# Side-chain swaps in a minibinder against a DUF636 domain protein

The target is a DUF636 domain protein from Dothideomycetes.

Target sequence: MESKTYNGSCHCKANTFKVTVSPPLEDGHEVNDCNCSICTTNGYRLAIVSDDSVTWEKGGLDTLKKYKFGSRNLSHYFCPECGTSLAAGGSLGGVSKIGISIRALEGVDVSKLKLKPFDGKAM

Starting binder: SIPRLMRILREVRRANFRSPQQIIRIFERIERVLKNENRPLYNEIRRQKREYQALARRDSDRARVLREGKRMLIGFLQTAIFLLQQ

Computed backbone of the complex, before any changes:
């Protein structure tokens, strides 16, 4: 299986999107299980994908609230209306990626995910 | 290359840099890790090294130059590690 498209949203539905993941999350795409403070306090695990893998249907990164962290080159995005933590992002040298919270995706069976422990606290 | 970059990041965080040359050697280690692994990030760390070298030449405040070098290294490493994830 080459890819799968998931529907995602914040709780209030002001922000909705589709994300295409290859391989599918259920077929071994790694999900970042980071122990750093931003991930721990927001309770999210991230599927890190290229920016063009995400299509926003409502709202989007310009509508979400952005909080910069780390050395200010990484961003945490959350819905300003309902507070849902949706994504993290970073860019450097013309390369950019977005980490989508798997908790924001419909129909994801957590028991089938490949959770990759990541020592983000050491960062 | 992520484990190698994380090792460098831990070293930088713990380091008491005493000269800009110590910081430049770290830039060079990062260059070696990225050279055959990721061309855009390799080009970017080389660009930032040049910026740091210019800063070290023009700014006589040693403490400020060392703090900025440490900040640049940490910022690059944190972001690069995020971008290299699958």
């Amino acid at each position: 299986m080459e890819s799968k498209t998931y529907n995602g949203s914040c709780h209030c539905k002001a922000n909705t999107f589709k994300v295409t993941v290859s391989p599918p999350l259920e077929d071994g795409h790694e999900v970042n299980d980071c122990n750093c403070s931003i991930c721990t306090t927001n309770g999210y695990r991230l599927a890190i994908v290229s920016d063009d893998s995400v299509t926003w249907e409502k709202g989007g990164l310009d509508t979400l609230k952005k909080y910069k962290f780390g050395s200010r080159n990484l961003s945490h995005y959350f819905c300003p209306e309902c507070g849902t933590s949706l994504a993290a992002g970073g860019s450097l040298g013309g390369v950019s990626k977005i980490g989508i919270s798997i908790r924001a995706l419909e129909g994801v069976d957590v028991s089938k995910l490949k959770l990759k422990p990541f020592d983000g606290k050491a960062m | 290359s992520i484990p190698r970059l994380m090792r460098i990041l831990r070293e930088v965080r713990r380091a008491n840099f005493r000269s800009p040359q110590q910081i430049i050697r770290i830039f060079e280690r990062i260059e070696r890790v990225l050279k055959n692994e990721n061309r855009p990030l390799y080009n970017e760390i080389r660009r930032q090294k040049r910026e740091y070298q210019a800063l070290a030449r023009r700014d006589s405040d040693r403490a400020r130059v060392l703090r900025e070098g440490k900040r640049m290294l940490i910022g690059f490493l944190q972001t690069a590690i995020f971008l290299l994830q699958q």

Every structure and every effect on binding described here comes from computation, not experiment.

## 1. I2->M, G75->N, L83->D

This triple mutant is computed to be strongly unfavorable, with no reliable bound pose. Binder I2 and G75 only graze the target, whereas L83 lies against target S91, L92 and V95 through K97, making a backbone hydrogen bond to K97. A carboxylate in that partly greasy site is the likeliest cause. The starting design remains the current lead.

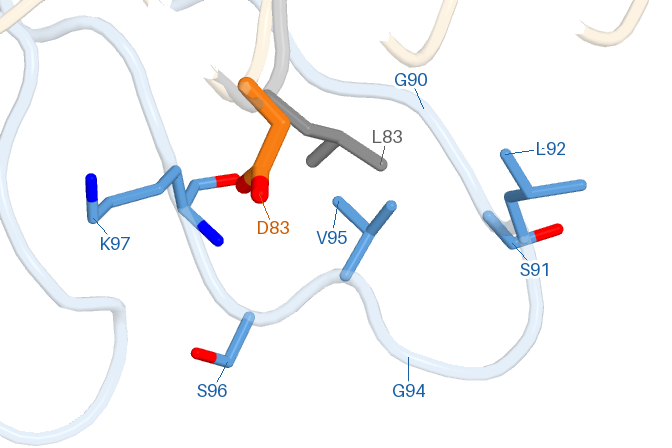
L83->D near target L92, V95 and K97, with the old side chain gray, the new one orange and target residues blue. Dashes in these pictures mark polar contacts in a single prediction; only those that persist from model to model count as bonds in the text.

## 2. L9->R, F76->Y

Together these swaps are computed to be unfavorable. R9 keeps the leucine's contact with target M123 and adds A122, while Y76 still rests on target L92. Elsewhere, binder M6 loses target F118 and binder I81 loses M123, so looser nonpolar packing may be the cost.

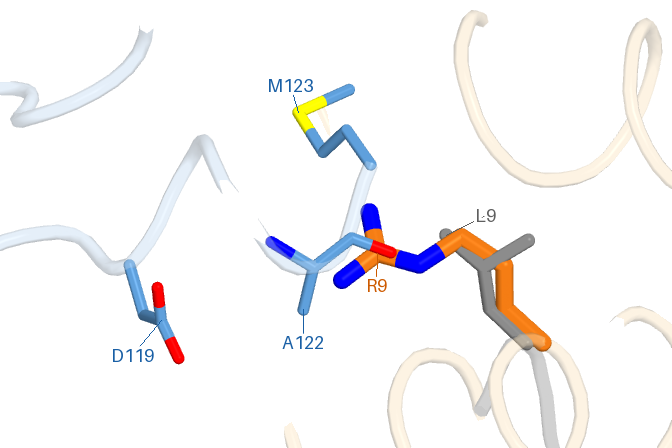
L9->R beside target D119, A122 and M123.

## 3. L9->Y, Q78->H

The computed effect is neutral. H78 touches target G70 and M123 but gives up the glutamine's hydrogen bonds to S71 and the M123 backbone. Y9 stays against M123 and gains a hydrogen bond to its backbone, which may offset the loss. Neither swap is kept.

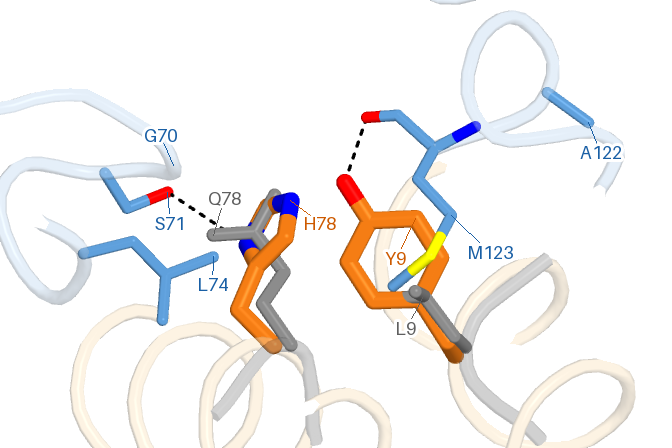
Q78->H and L9->Y with target G70, S71 and M123.

## 4. I2->L, I24->L

These conservative swaps are also computed to be neutral. Binder position 2 trades a glancing contact with target F118 for one with K116, and position 24 stays off the interface. Binder Q78 and I81 lose their packing against target M123 without evident penalty.

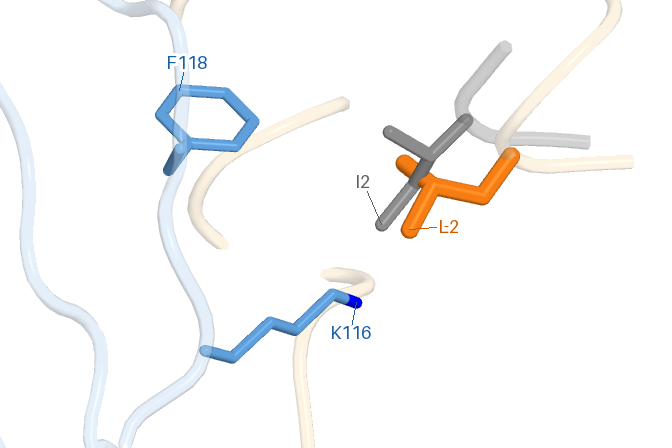
I2->L near target K116 and F118.

## 5. R10->K, E44->R

This mutant is computed to be unfavorable. K10 loses the arginine's faint contact with target A122, and R44 meets target L92 and G93 just as the glutamate does. The charge reversal could matter, but the contacts do not explain the result.

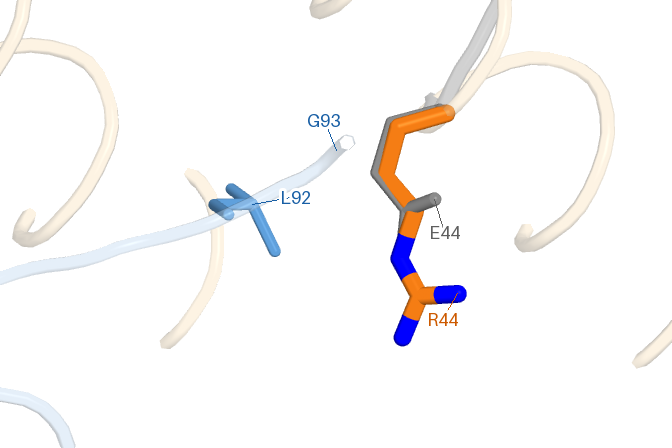
E44->R against target L92 and G93.

## 6. L9->I, F76->T, L83->P

The combination is computed to be highly unfavorable, and the binder cannot be placed with confidence. In the current lead, L9 touches target M123, F76 touches L92, and L83 sits along the S91 to K97 stretch. Proline lacks an amide hydrogen and probably distorts the end of helix 4, where the backbone bonds to target K97.

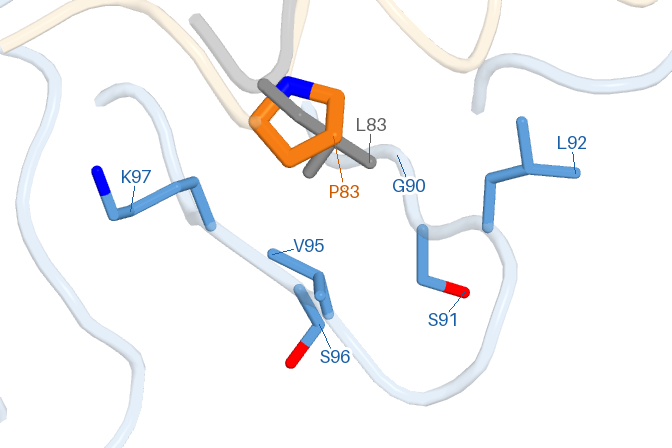
L83->P beside target S91, L92, V95 and K97.

## 7. L9->I, Q85->R

Here the computed outcome is essentially unchanged. I9 preserves the contact with target M123. R85 loses the glutamine's hydrogen bond to target N32 but retains I48, F118 and the backbone bond to K97, suggesting that the N32 bond is dispensable.

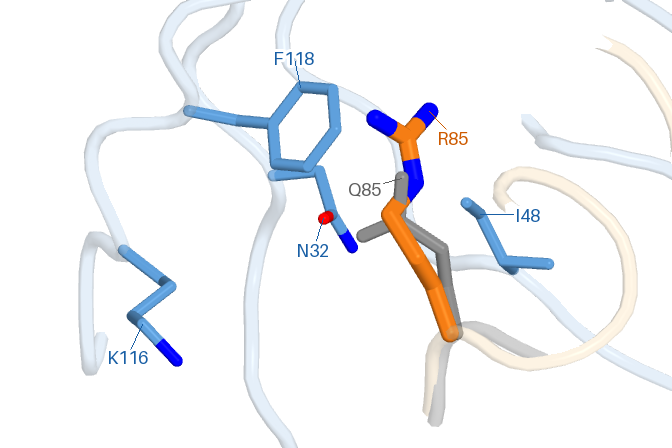
Q85->R among target N32, I48, K116 and F118.

## 8. I81->S, F82->P, L83->V

Swapping these consecutive residues is computed to be severely unfavorable, leaving no dependable model of the complex. Binder I81 normally meets target F118 and M123, while F82 fills a site formed by I48, L74, A88 through G90, and K97. Shrinking both along with L83, and putting proline into the helix, probably dismantles the core of the interface.

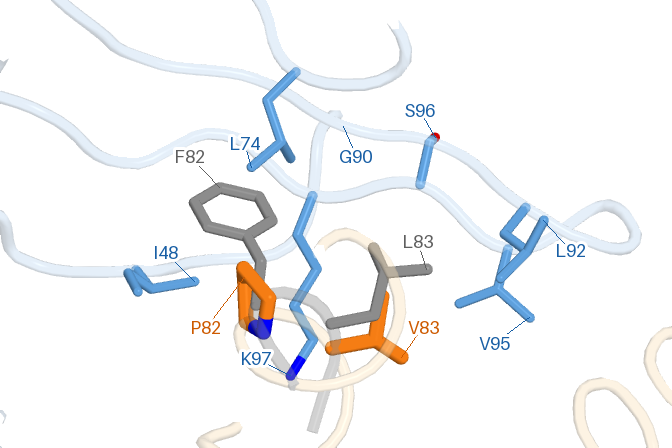
F82->P and L83->V laid onto the earlier design's pose, near target I48, L74, L92 and K97.

## 9. A80->Y, I81->L

This pair is computed to be strongly unfavorable. Y80, like the alanine, only brushes target L92, and L81 keeps M123 but loses F118. Binder M6 also loses F118, and L83 loses target S91. Either the added bulk or the altered branching could be shifting the helix.

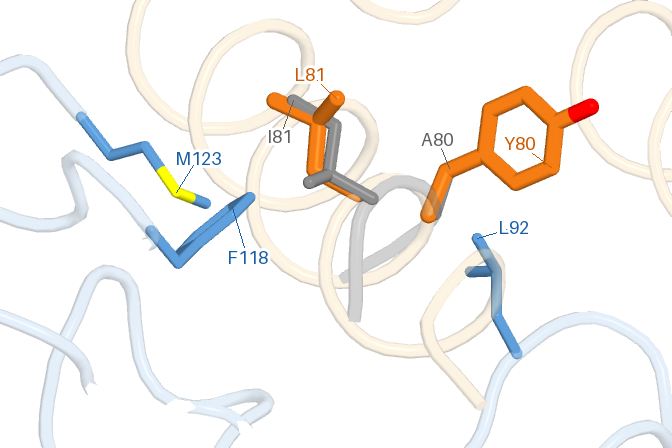
I81->L and A80->Y with target L92, F118 and M123.

## 10. I2->L, P40->K

The mutant is computed to be on a par with the current lead. L2 has no persistent target contact, and K40 takes over the proline's contact with target V95, which binder L41 now reaches too. Binder Q78 and I81 again lose packing against target M123. Position 40 appears tolerant.

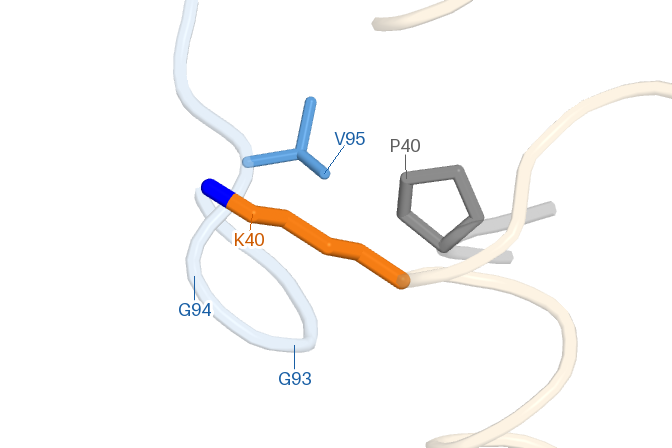
P40->K near target G93, G94 and V95.

## 11. R10->L, I81->F, L83->K

These swaps are computed to be very unfavorable, and no convincing pose emerges. Binder R10 is marginal, only skimming target A122. More plausibly, F81 crowds target F118 and M123, or K83 suffers from bringing a positive charge beside target V95 and K97.

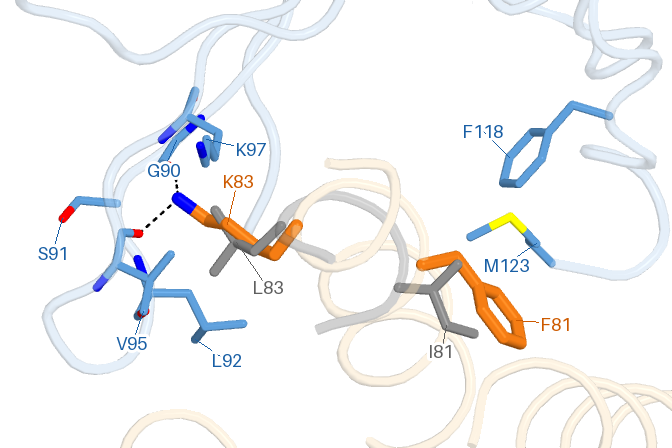
L83->K and I81->F with target V95, K97, F118 and M123.

## 12. L41->E, T79->D, F82->L

Computed to be strongly unfavorable, this mutant also lacks a trustworthy bound arrangement. Binder L41 and T79 both touch target L92, so the swaps would put carboxylates against a hydrophobic side chain. L82 would also take the aromatic ring out of the site by target I48 and L74. Any of these could contribute.

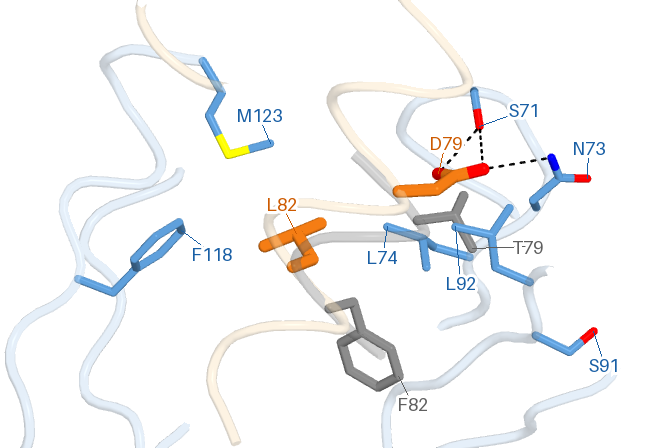
F82->L and T79->D near target N73, L74 and L92.

## 13. T79->V, Q86->N

This mutant is computed to be favorable and becomes the current lead, carrying both swaps forward. Binder T79 touches target N73 and L92; V79 keeps those and adds L74, G90 and S91. Replacing a hydroxyl with a methyl preserves the shape and plausibly suits these partly nonpolar surroundings. N86, like the glutamine, only grazes target H29, E30 and I48, so valine is the likelier contributor, though it is not tested alone.

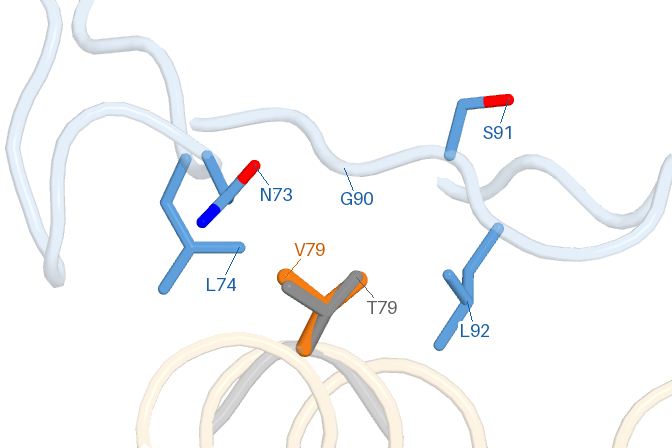
T79->V among target N73, L74, G90, S91 and L92.

## 14. S1->G, L41->M

Against the updated lead, the pair is computed to be unfavorable. Binder position 1 makes no lasting target contact with either residue. M41 only brushes target L92, where the leucine packs properly, and that slackening may account for the decline in this setting.

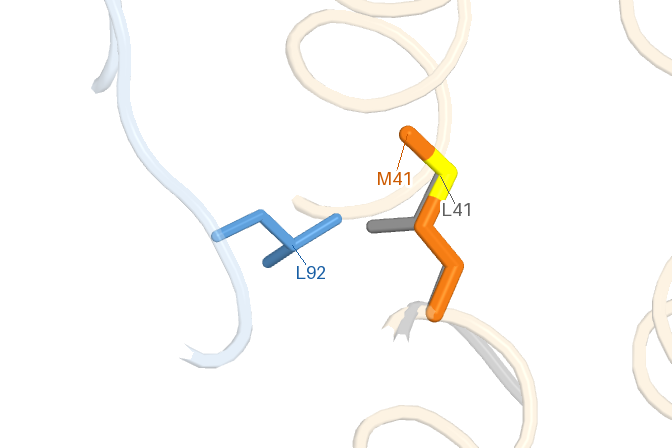
L41->M beside target L92.

## 15. L41->M, I74->L, F76->A

The trio is computed to be favorable, and all three swaps enter the current lead. This time M41 packs against both target L92 and V95, and binder I45 gains L92. A76 largely gives up the phenylalanine's contact with L92, while binder position 74 still only skims target S71. Removing the ring may let helix 3 settle closer, which would explain why methionine fares differently here than in mutant 14.

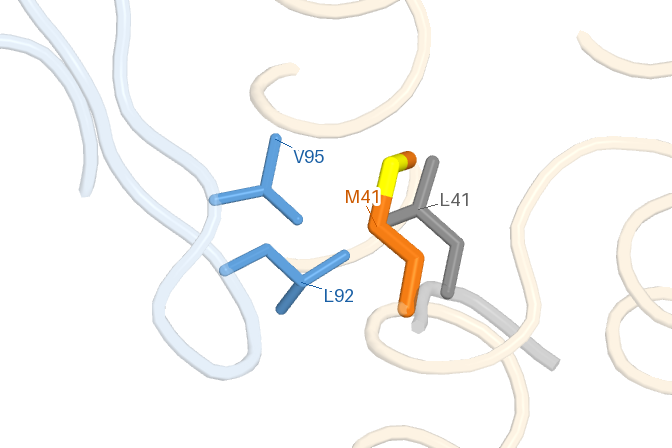
L41->M with target L92 and V95.

## 16. R10->Y, Q48->Y, I81->Y

Introducing these tyrosines is computed to be markedly unfavorable. Y10 hydrogen-bonds to target D119 and lies against A122, Y48 firms up a faint contact with L92, and Y81 retains F118 and M123. Binder R13 gains target A122 and Q85 bonds to K116, while M6 loses M123 and Q78 loses G70. The contacts do not explain so large a drop, although every swap tried at 81 accompanies one.

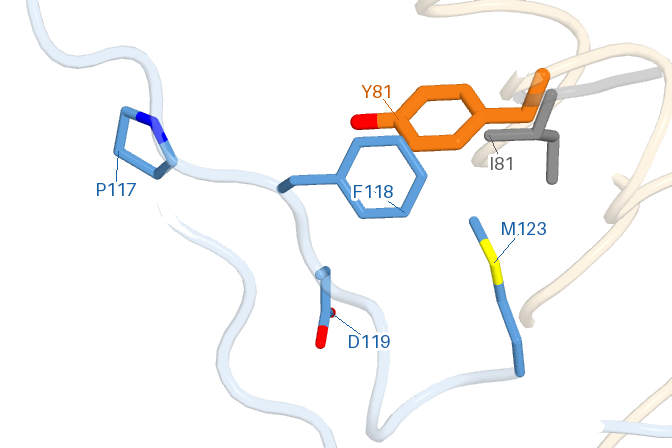
I81->Y near target F118, D119 and M123.

## 17. R71->W, Q78->N, L83->W

This set is computed to be deeply unfavorable, with no credible docked structure. W71 removes a like-charge pairing between binder R71 and target R72, but the shorter N78 may fail to reach the target S71 backbone, and W83 is probably too bulky for the leucine's site. Given the other replacements at 83, that site seems to select for both shape and hydrophobicity.

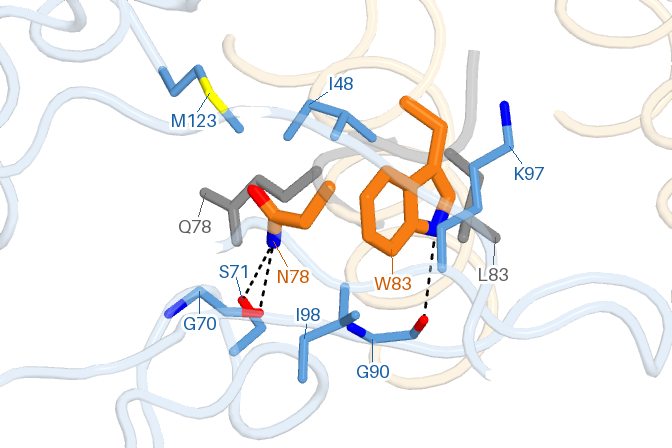
L83->W and Q78->N with target G70, S71, K97 and M123.

## 18. I45->L, F82->M

These swaps are computed to be unfavorable, and the current lead stands. L45 keeps the contact with target L92. M82 retains target I48, L74, G89 and K97 and gains I98, but loses A88 and G90; binder V79 also loses L92, and Q85 loses I48. A flexible chain probably covers this glycine-rich surface less well than a flat ring.

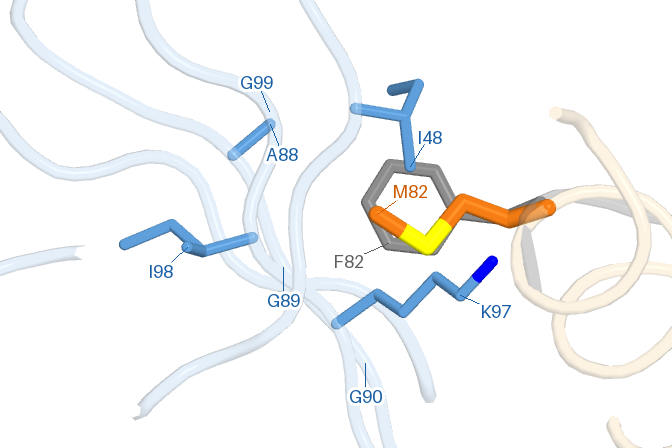
F82->M among target I48, A88, G89, G90 and I98.

## What the target wants

The best design is mutant 15, which carries L41->M, I74->L, F76->A, T79->V and Q86->N and is computed to be favorable relative to the start.

Final binder: SIPRLMRILREVRRANFRSPQQIIRIFERIERVLKNENRPMYNEIRRQKREYQALARRDSDRARVLREGKRMLLGALQVAIFLLQN

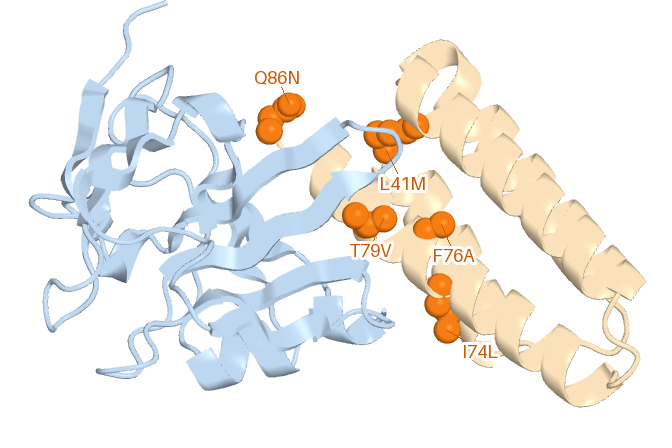
The final complex, with the target pale blue, the binder pale orange and side chains that differ from the start as orange spheres.

The predictions favor a hydrophobic core at the end of binder helix 4: isoleucine at 81 against target F118 and M123, phenylalanine at 82 over I48, L74 and A88 through G90, and leucine at 83 along S91 to K97. Binder 83 and 85 add backbone hydrogen bonds to K97. Every mutant altering 81, 82 or 83 is computed to be unfavorable, though each includes other swaps.

Around target L92 and V95, the models prefer nonpolar side chains: valine at binder 79, and methionine at 41 when accompanied by A76 and L74. Binder M6, L9, R13 and Q78 cover target M123. Positions 2, 24, 40 and 85 tolerate the swaps tried, as does 9 with isoleucine or tyrosine.

The predictions argue against proline in the core of helix 4, charge at 83, acidic residues facing target L92, and bulky aromatics at 80, 81 or 83. Extra contacts alone do not ensure better predicted binding.